Client: The target is an M48 family metallopeptidase from Actinomycetota, possibly a single domain of it: MSSAETEMWTEKMAASFRRKMSAERIDLAARATTLARRYQLARARDIRWADDMVSRWGSCTTTTGHIRISTRLAAFPDWVIDYVIVHELAHLEVAGHGPDFWQLANRYPKAERAIGYLIAKAGEDDTGTDSSGM

The starting design is an 87-residue minibinder: SESEAELAGLTPEEREEYEERRERVAVKRLKREMGDWIKDFAKYRRRKTGGKDPKGVRKAVKKFRRAAIKALKQTVKEYREERKRRQ

A model of the two together, with the target as the first chain:
Amino acid sequence: MSSAETEMWTEKMAASFRRKMSAERIDLAARATTLARRYQLARARDIRWADDMVSRWGSCTTTTGHIRISTRLAAFPDWVIDYVIVHELAHLEVAGHGPDFWQLANRYPKAERAIGYLIAKAGEDDTGTDSSGM
Amino acid sequence: SESEAELAGLTPEEREEYEERRERVAVKRLKREMGDWIKDFAKYRRRKTGGKDPKGVRKAVKKFRRAAIKALKQTVKEYREERKRRQ
């Protein structure tokens, strides 16, 4: 039915509008600067929201210093968003998730709570893949 | 606290100007996205009919465009209301 299709397109469009405007409420560059200084982490050269990131919450390209954060996070509590930022800042210095990585990432006091939150959200979607997860 | 205004050392007046500027940029991007959504919807409807129902496609696109404008306005309104609640 064409009316049902129009409503589905409208709902998808409206959801995209809300996600992007919610993301605009959060100045990632300013937050990343604060977090890097507070927890003595490397500074990103660039950090941006990414609307095309569906299989992970964030990514870090260490050779360029560029960090991307999924817009899906814009609806999450600030302390969860901050953990994902800290996680990707730690990857500027340490690849993988060994002890050296966690020594950096655990400087953020709410890391364990944020990880639990992200695991619960990933379980709702059944996607199961996230660079910011455990 | 961790607000962006504290990082930049902004006065309340400077902070308000900063937030207004960010809002204007975000709304401009949203309008561009809305245009893309309308174009994609028109393509979808035309392909679905094989190009054989131009009047039906125009009617559907007009309805979708009105819905798109309404959704954009509602989204911006909600954003502005949330910002006021936090002040």

Where does it sit?

Consultant: All structures and outcomes here are predictions, with no experimental check. The binder's second and third helices lie along the target's Trp9, Met13, Phe17 and Met21, while its first helix reaches toward the target's Asp27 and Thr34.

Client: The first mutant changes the binder's leucine 7 to lysine, glutamate 33 to leucine and tryptophan 37 to tyrosine. On the target, Leu7 touches Thr34, Glu33 meets Ser16, Phe17 and Lys20, and Trp37 covers Trp9, Lys12 and Met13. Does this strengthen or weaken the complex?

Consultant: Neither, in the prediction. Lys7 has no steady partner, Leu33 keeps the packing without the polar bonds, and Tyr37 hydrogen-bonds to the target's Ser16. Gains and losses may cancel.

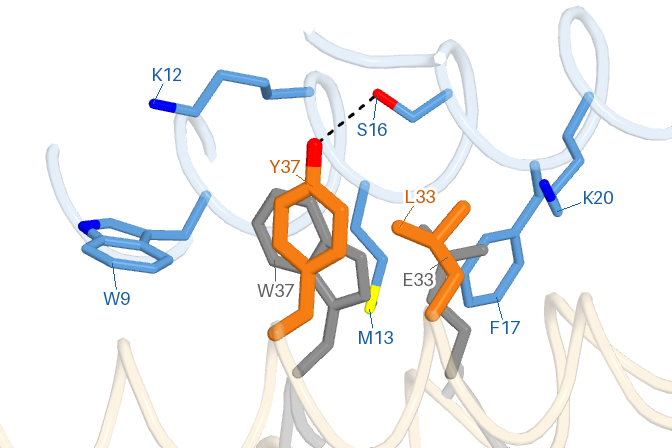
Tryptophan 37 to tyrosine and glutamate 33 to leucine near the target's Trp9, Met13, Ser16 and Lys20, with old side chains gray, new ones orange and target residues blue. In every panel, a dashed line is a polar contact in that particular model; only those that persist from model to model count as bonds in the text.

Client: Are serine 1 to arginine, tryptophan 37 to phenylalanine and threonine 75 to glutamine favourable together? Ser1 is free, Trp37 sits as before, and Thr75 contacts the target's Phe17, Arg18 and Met21.

Consultant: They look neutral for predicted binding. On the target, Arg1 grazes Asp46, Phe37 trades Trp9 for Ser16, and Gln75 loses Met21. A smaller ring seems adequate at 37.

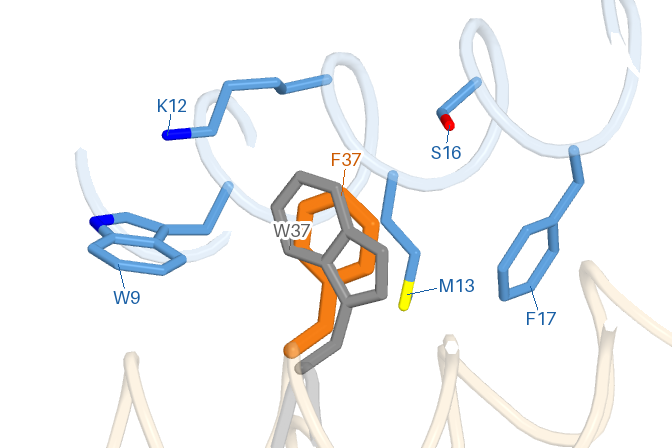
Tryptophan 37 to phenylalanine near the target's Trp9, Lys12, Met13 and Ser16, with the old binder laid onto the new pose.

Client: Which way does arginine 45 to lysine shift affinity? Arg45 only brushes the target's Ser2 and Thr6.

Consultant: Neither way; predicted affinity holds. Lys45 forms a salt bridge with the target's Glu5, perhaps adding little because the binder's Lys48 already pairs with it.

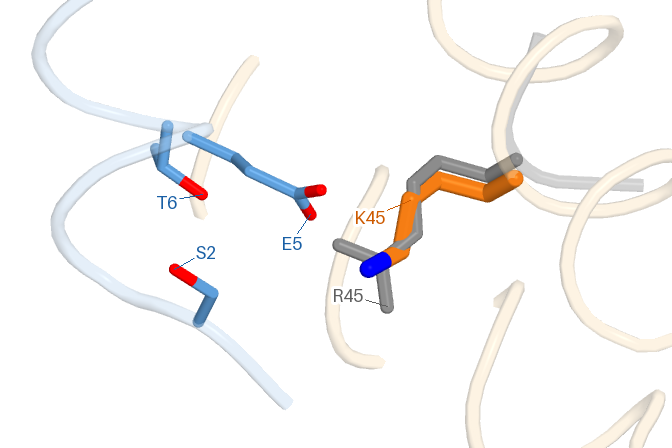
Arginine 45 to lysine beside the target's Ser2, Glu5 and Thr6.

Client: Leu72 rests on the target's Phe17. Does leucine 72 to tyrosine strengthen or weaken the complex?

Consultant: It is predicted to do neither. Tyr72 hardly reaches that ring, but other binder residues still surround it and probably compensate.

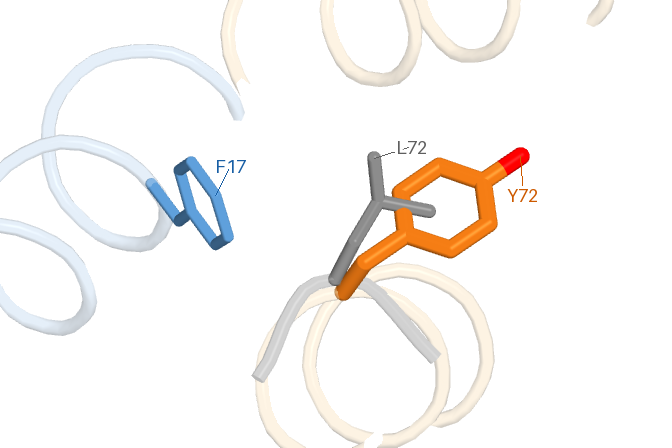
Leucine 72 to tyrosine beside the target's Phe17.

Client: Take arginine 29 to lysine, alanine 67 to glycine and tyrosine 79 to asparagine. On the target, Arg29 pairs with Glu24, Ala67 skims Thr10 and Met13, and Tyr79 lies against Met21 and Arg25. Favourable or unfavourable?

Consultant: The set is computed to be neutral. Lys29 keeps the salt bridge, Gly67 skims only the target's Thr10, and Asn79 keeps both partners, adding a hydrogen bond to the target's Arg25. Preserving the main contacts probably explains it.

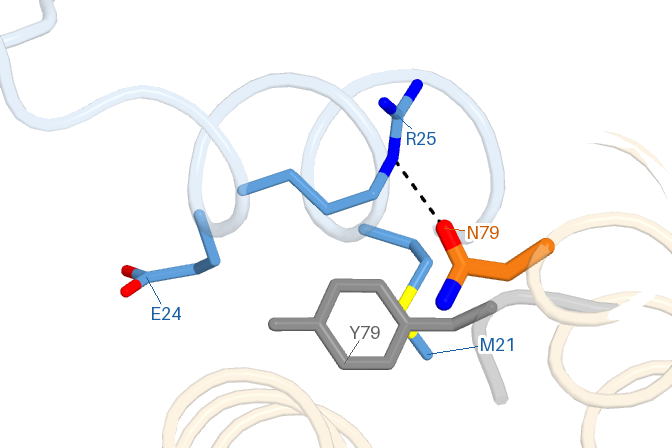
Tyrosine 79 to asparagine near the target's Met21, Glu24 and Arg25.

Client: Where does affinity go with leucine 7 to valine, at the contact with the target's Thr34?

Consultant: It is expected to stay level. The shorter Val7 makes only glancing contact, suggesting that this packing contributes little.

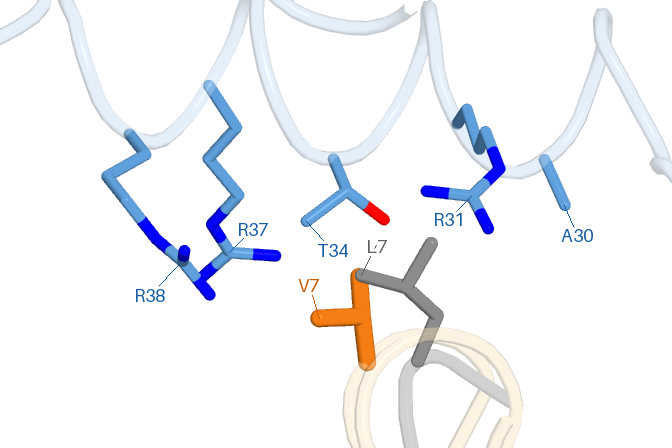
Leucine 7 to valine near the target's Ala30, Arg31 and Thr34.

Client: Glu2 forms a salt bridge with the target's Arg38. Is the complex stronger or weaker with glutamate 2 to aspartate?

Consultant: Neither, as modelled. Asp2 has no lasting contact, so that bridge from a terminal loop seems dispensable.

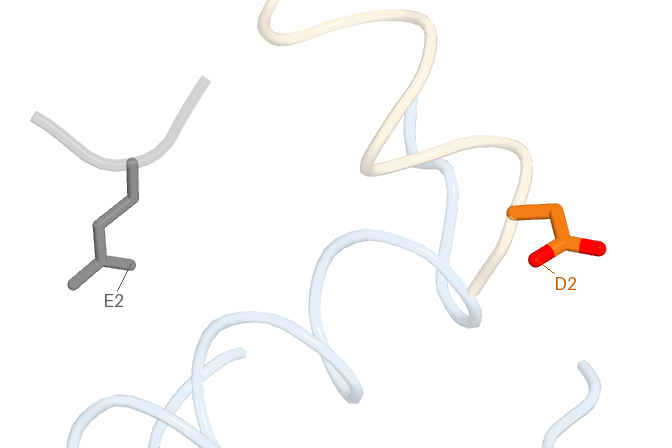
Glutamate 2 to aspartate, with the old binder laid onto the new pose and no target residue close enough to draw.

Client: Is serine 1 to tryptophan favourable? Ser1 has no steady partner.

Consultant: It looks neutral in the prediction. Trp1 settles against the target's Arg31 and Asp78, but packing from a presumably mobile chain end may be worth little.

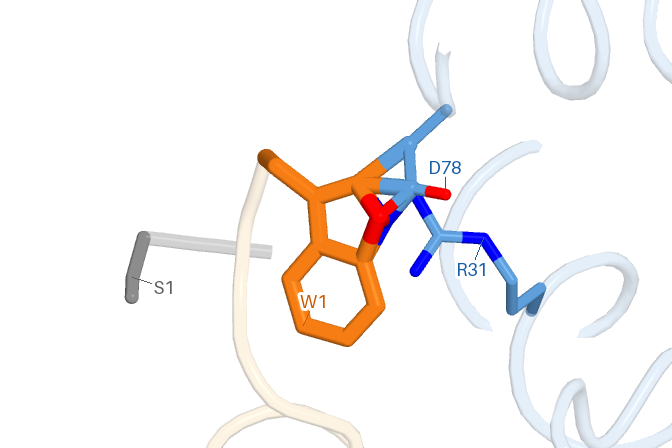
Serine 1 to tryptophan near the target's Arg31 and Asp78, with the old binder laid onto the new pose.

Client: How does glutamate 33 to aspartate move affinity? On the target, Glu33 hydrogen-bonds to Ser16, touches Phe17 and pairs with Lys20.

Consultant: Predicted affinity is about unchanged. Asp33 keeps only the target's Lys20, so the other contacts apparently bring little net benefit.

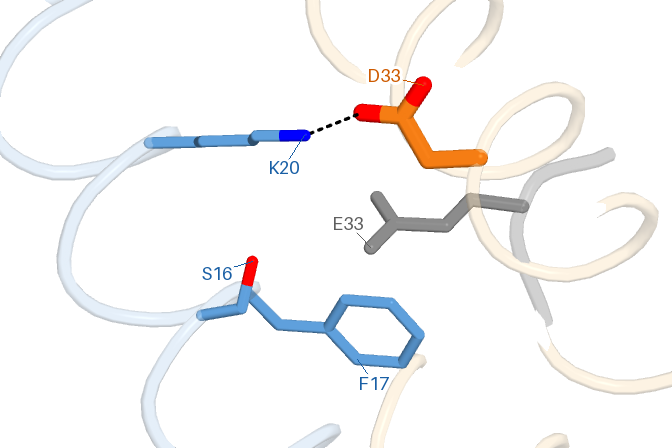
Glutamate 33 to aspartate near the target's Ser16, Phe17 and Lys20.

Client: Now combine glutamate 2 to leucine, glutamate 33 to glycine and glutamate 82 to aspartate. The old residues meet, respectively, the target's Arg38, its Ser16, Phe17 and Lys20, and its Arg25. Stronger or weaker?

Consultant: Stronger, by prediction, and this replaces the starting design as the running best. Leu2 brushes the target's Ala30 and Thr33, while Gly33 and Asp82 have no steady partners. The binder's Ser3 and the backbone of its Glu4 now engage the target's Thr34, and its Arg29 leaves the target's Glu24. The binder may seat better, though this mutant alone cannot say which change matters.

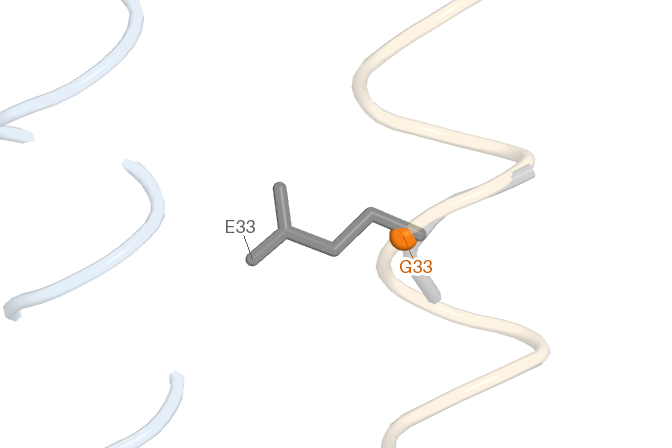
Glutamate 33 to glycine, with the old binder laid onto the new pose and no target residue close enough to draw.

Client: On that running best, Gly33 has no steady contact. Is glycine 33 to glutamate favourable or unfavourable?

Consultant: Unfavourable for predicted binding, so glycine stays. Glu33 regains the target's Ser16, Phe17 and Lys20, and the binder's Arg29 returns to the target's Glu24. However, the binder's Ser3, Glu4 and Glu6 lose contacts with the target's Thr34, Ala30 and Arg37. I infer that a side chain at 33 can make good local contacts yet hinder the overall fit.

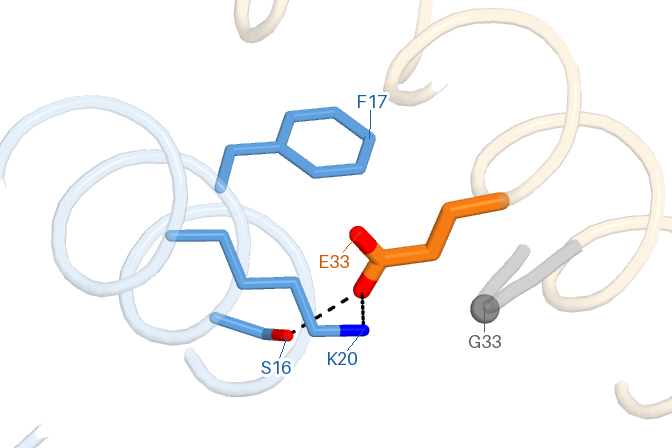
Glycine 33 to glutamate near the target's Ser16, Phe17 and Lys20.

Client: Which way does arginine 45 to methionine move affinity? Arg45 still just skims the target's Ser2 and Thr6.

Consultant: Upward, in the prediction, and this becomes the running best. Met45 lies against the target's Met1. A nonpolar side chain probably suits that neighbour better than charged arginine or lysine.

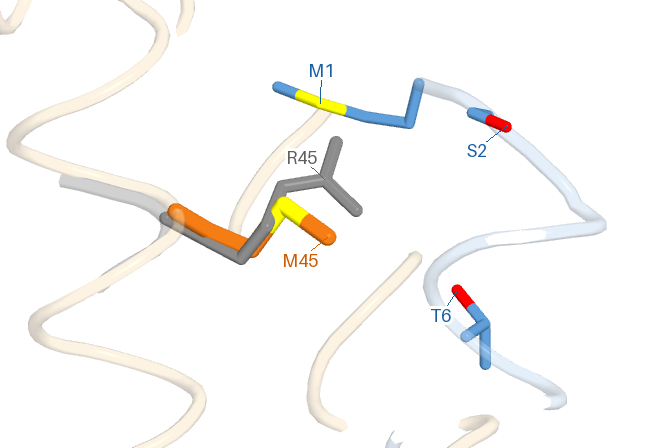
Arginine 45 to methionine near the target's Met1, Ser2 and Thr6.

Client: Consider leucine 7 to isoleucine, methionine 45 to alanine and arginine 86 to lysine. On the target, Leu7 now grazes Asp27 and Ala30, Met45 touches Met1, and Arg86 lies against the like-charged Arg25. Do they strengthen or weaken the complex?

Consultant: The model suggests neither, so the running best stands. Ile7 grazes the same residues, and Lys86 loses the packing but remains near that positive charge. Ala45 still touches the target's Met1, hinting that nonpolar character matters more than length there.

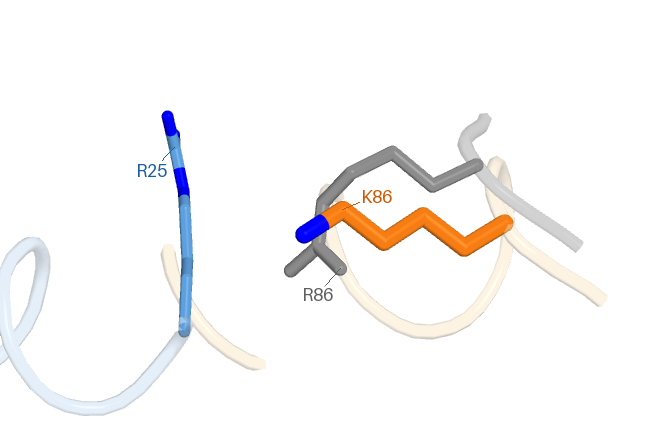
Arginine 86 to lysine beside the target's Arg25.

Client: Are arginine 22 to valine, alanine 26 to methionine and tyrosine 44 to phenylalanine favourable? On the target, Arg22 bridges Glu24 and Asp27 and hydrogen-bonds to the Glu24 backbone. Ala26 sits against Met21 and Glu24, and Tyr44 hydrogen-bonds to Glu5 and touches Trp9.

Consultant: They are predicted to be strongly unfavourable. The pose shifts, Val22 and Met26 lose steady contact, and Phe44 keeps only the target's Trp9. Lost charge pairing, crowding at 26 and the missing hydroxyl could each contribute.

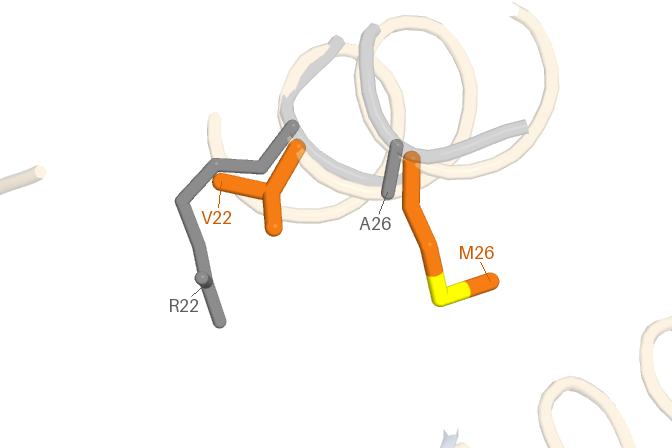
Arginine 22 to valine and alanine 26 to methionine, with the old binder laid onto the new pose and no target residue close enough to draw.

Client: Ala67 lightly touches the target's Thr10. How does alanine 67 to phenylalanine shift affinity?

Consultant: No real shift is expected. Phe67 rests more fully on that threonine, but a small polar residue probably offers the ring little.

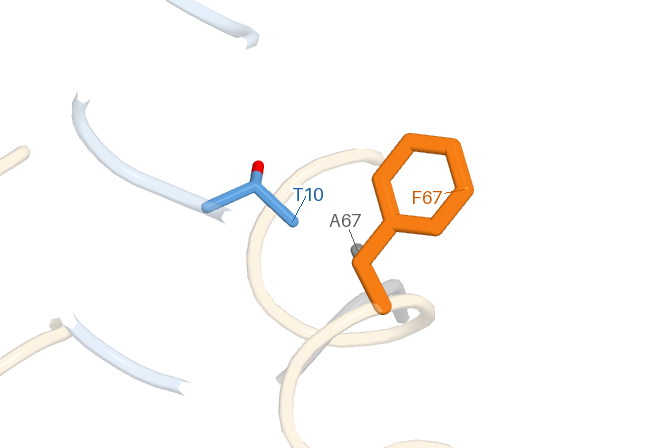
Alanine 67 to phenylalanine beside the target's Thr10.

Client: What about serine 1 to asparagine, leucine 7 to valine and arginine 22 to valine? On the target, Ser1 brushes Ala29, Thr33, Arg37 and Arg43, Leu7 grazes Asp27 and Ala30, and Arg22 holds Glu24 and Asp27. Stronger or weaker?

Consultant: Much weaker, as computed. Asn1 touches the target's Asp27, Val7 loses contact, and Val22 scarcely reaches the target's Glu24. The binder's Glu4 and Glu6 also lose contacts. Losing Arg22 is the likeliest cause, since both mutants lacking it fare badly and Val7 is tolerated in the starting design, but it is never changed alone.

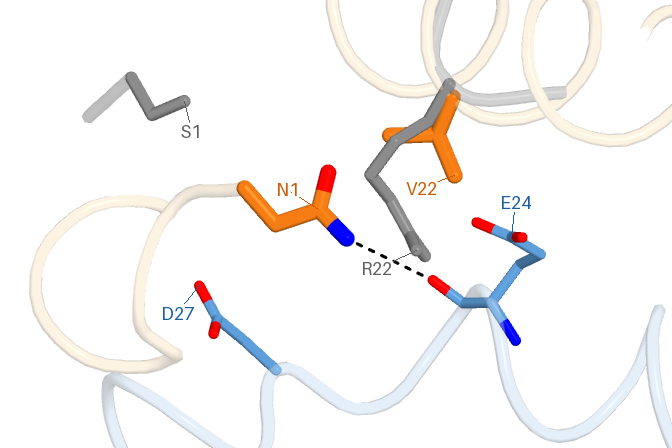
Arginine 22 to valine and serine 1 to asparagine near the target's Glu24 and Asp27, with the old binder laid onto the new pose.

Client: Arg29 now pairs with the target's Asp46 and lies against its Arg48, despite the like charge. Is arginine 29 to tyrosine favourable or unfavourable?

Consultant: Strongly unfavourable, the prediction says. Tyr29 touches and hydrogen-bonds to the target's Arg48, but the salt bridge is gone. That pairing apparently outweighs any relief from repulsion.

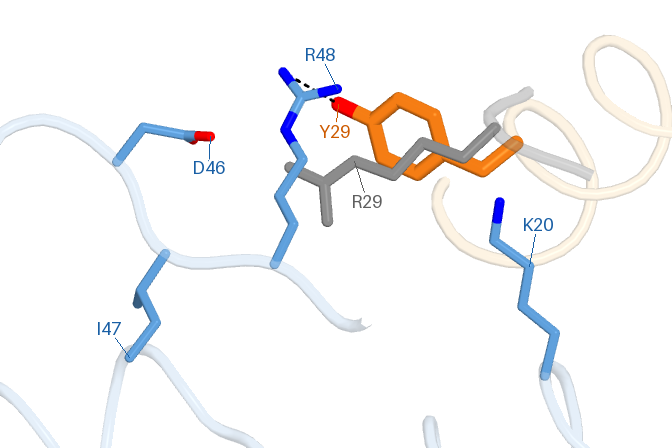
Arginine 29 to tyrosine near the target's Lys20, Asp46, Ile47 and Arg48.

Client: Which design is best overall?

Consultant: The one carrying glutamate 2 to leucine, glutamate 33 to glycine, arginine 45 to methionine and glutamate 82 to aspartate. It is predicted to be far better than the start, with a confidently modelled interface: SLSEAELAGLTPEEREEYEERRERVAVKRLKRGMGDWIKDFAKYMRRKTGGKDPKGVRKAVKKFRRAAIKALKQTVKEYREDRKRRQ

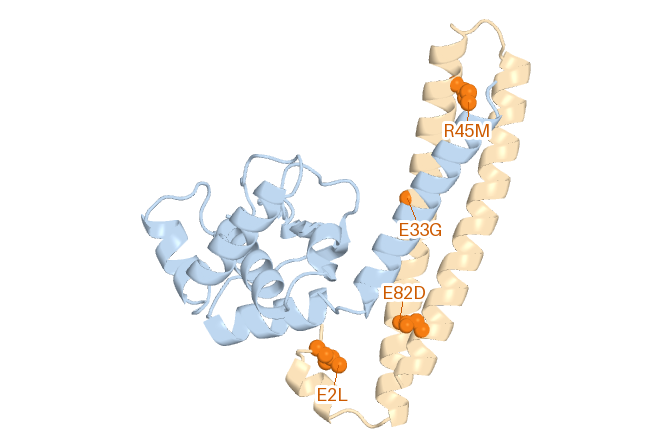
The final complex, with the target pale blue, the binder pale orange and side chains that differ from the start as orange spheres.

Client: So what does this target want from a binder?

Consultant: The predictions favor nonpolar cover over the target's Trp9, Met13, Phe17 and Met21, supplied chiefly by the binder's Leu30, Met34, Trp37, Phe41, Phe64 and Leu72. Other aromatic rings seem tolerated at 37.

They also favor positive side chains at binder positions 22 and 29, facing the target's Glu24, Asp27 and Asp46, glycine at 33, and a nonpolar residue at 45 beside the target's Met1. The better designs have the binder's Glu4 and Glu6 engaging the target's Thr34 and Arg37. Keeping the binder's Ala26 and Tyr44 is prudent, though neither is tested alone.

Avoid removing the charge at 22 or 29, or restoring glutamate at 33. Extra bulk at 1, 67 or 72 brings no predicted gain.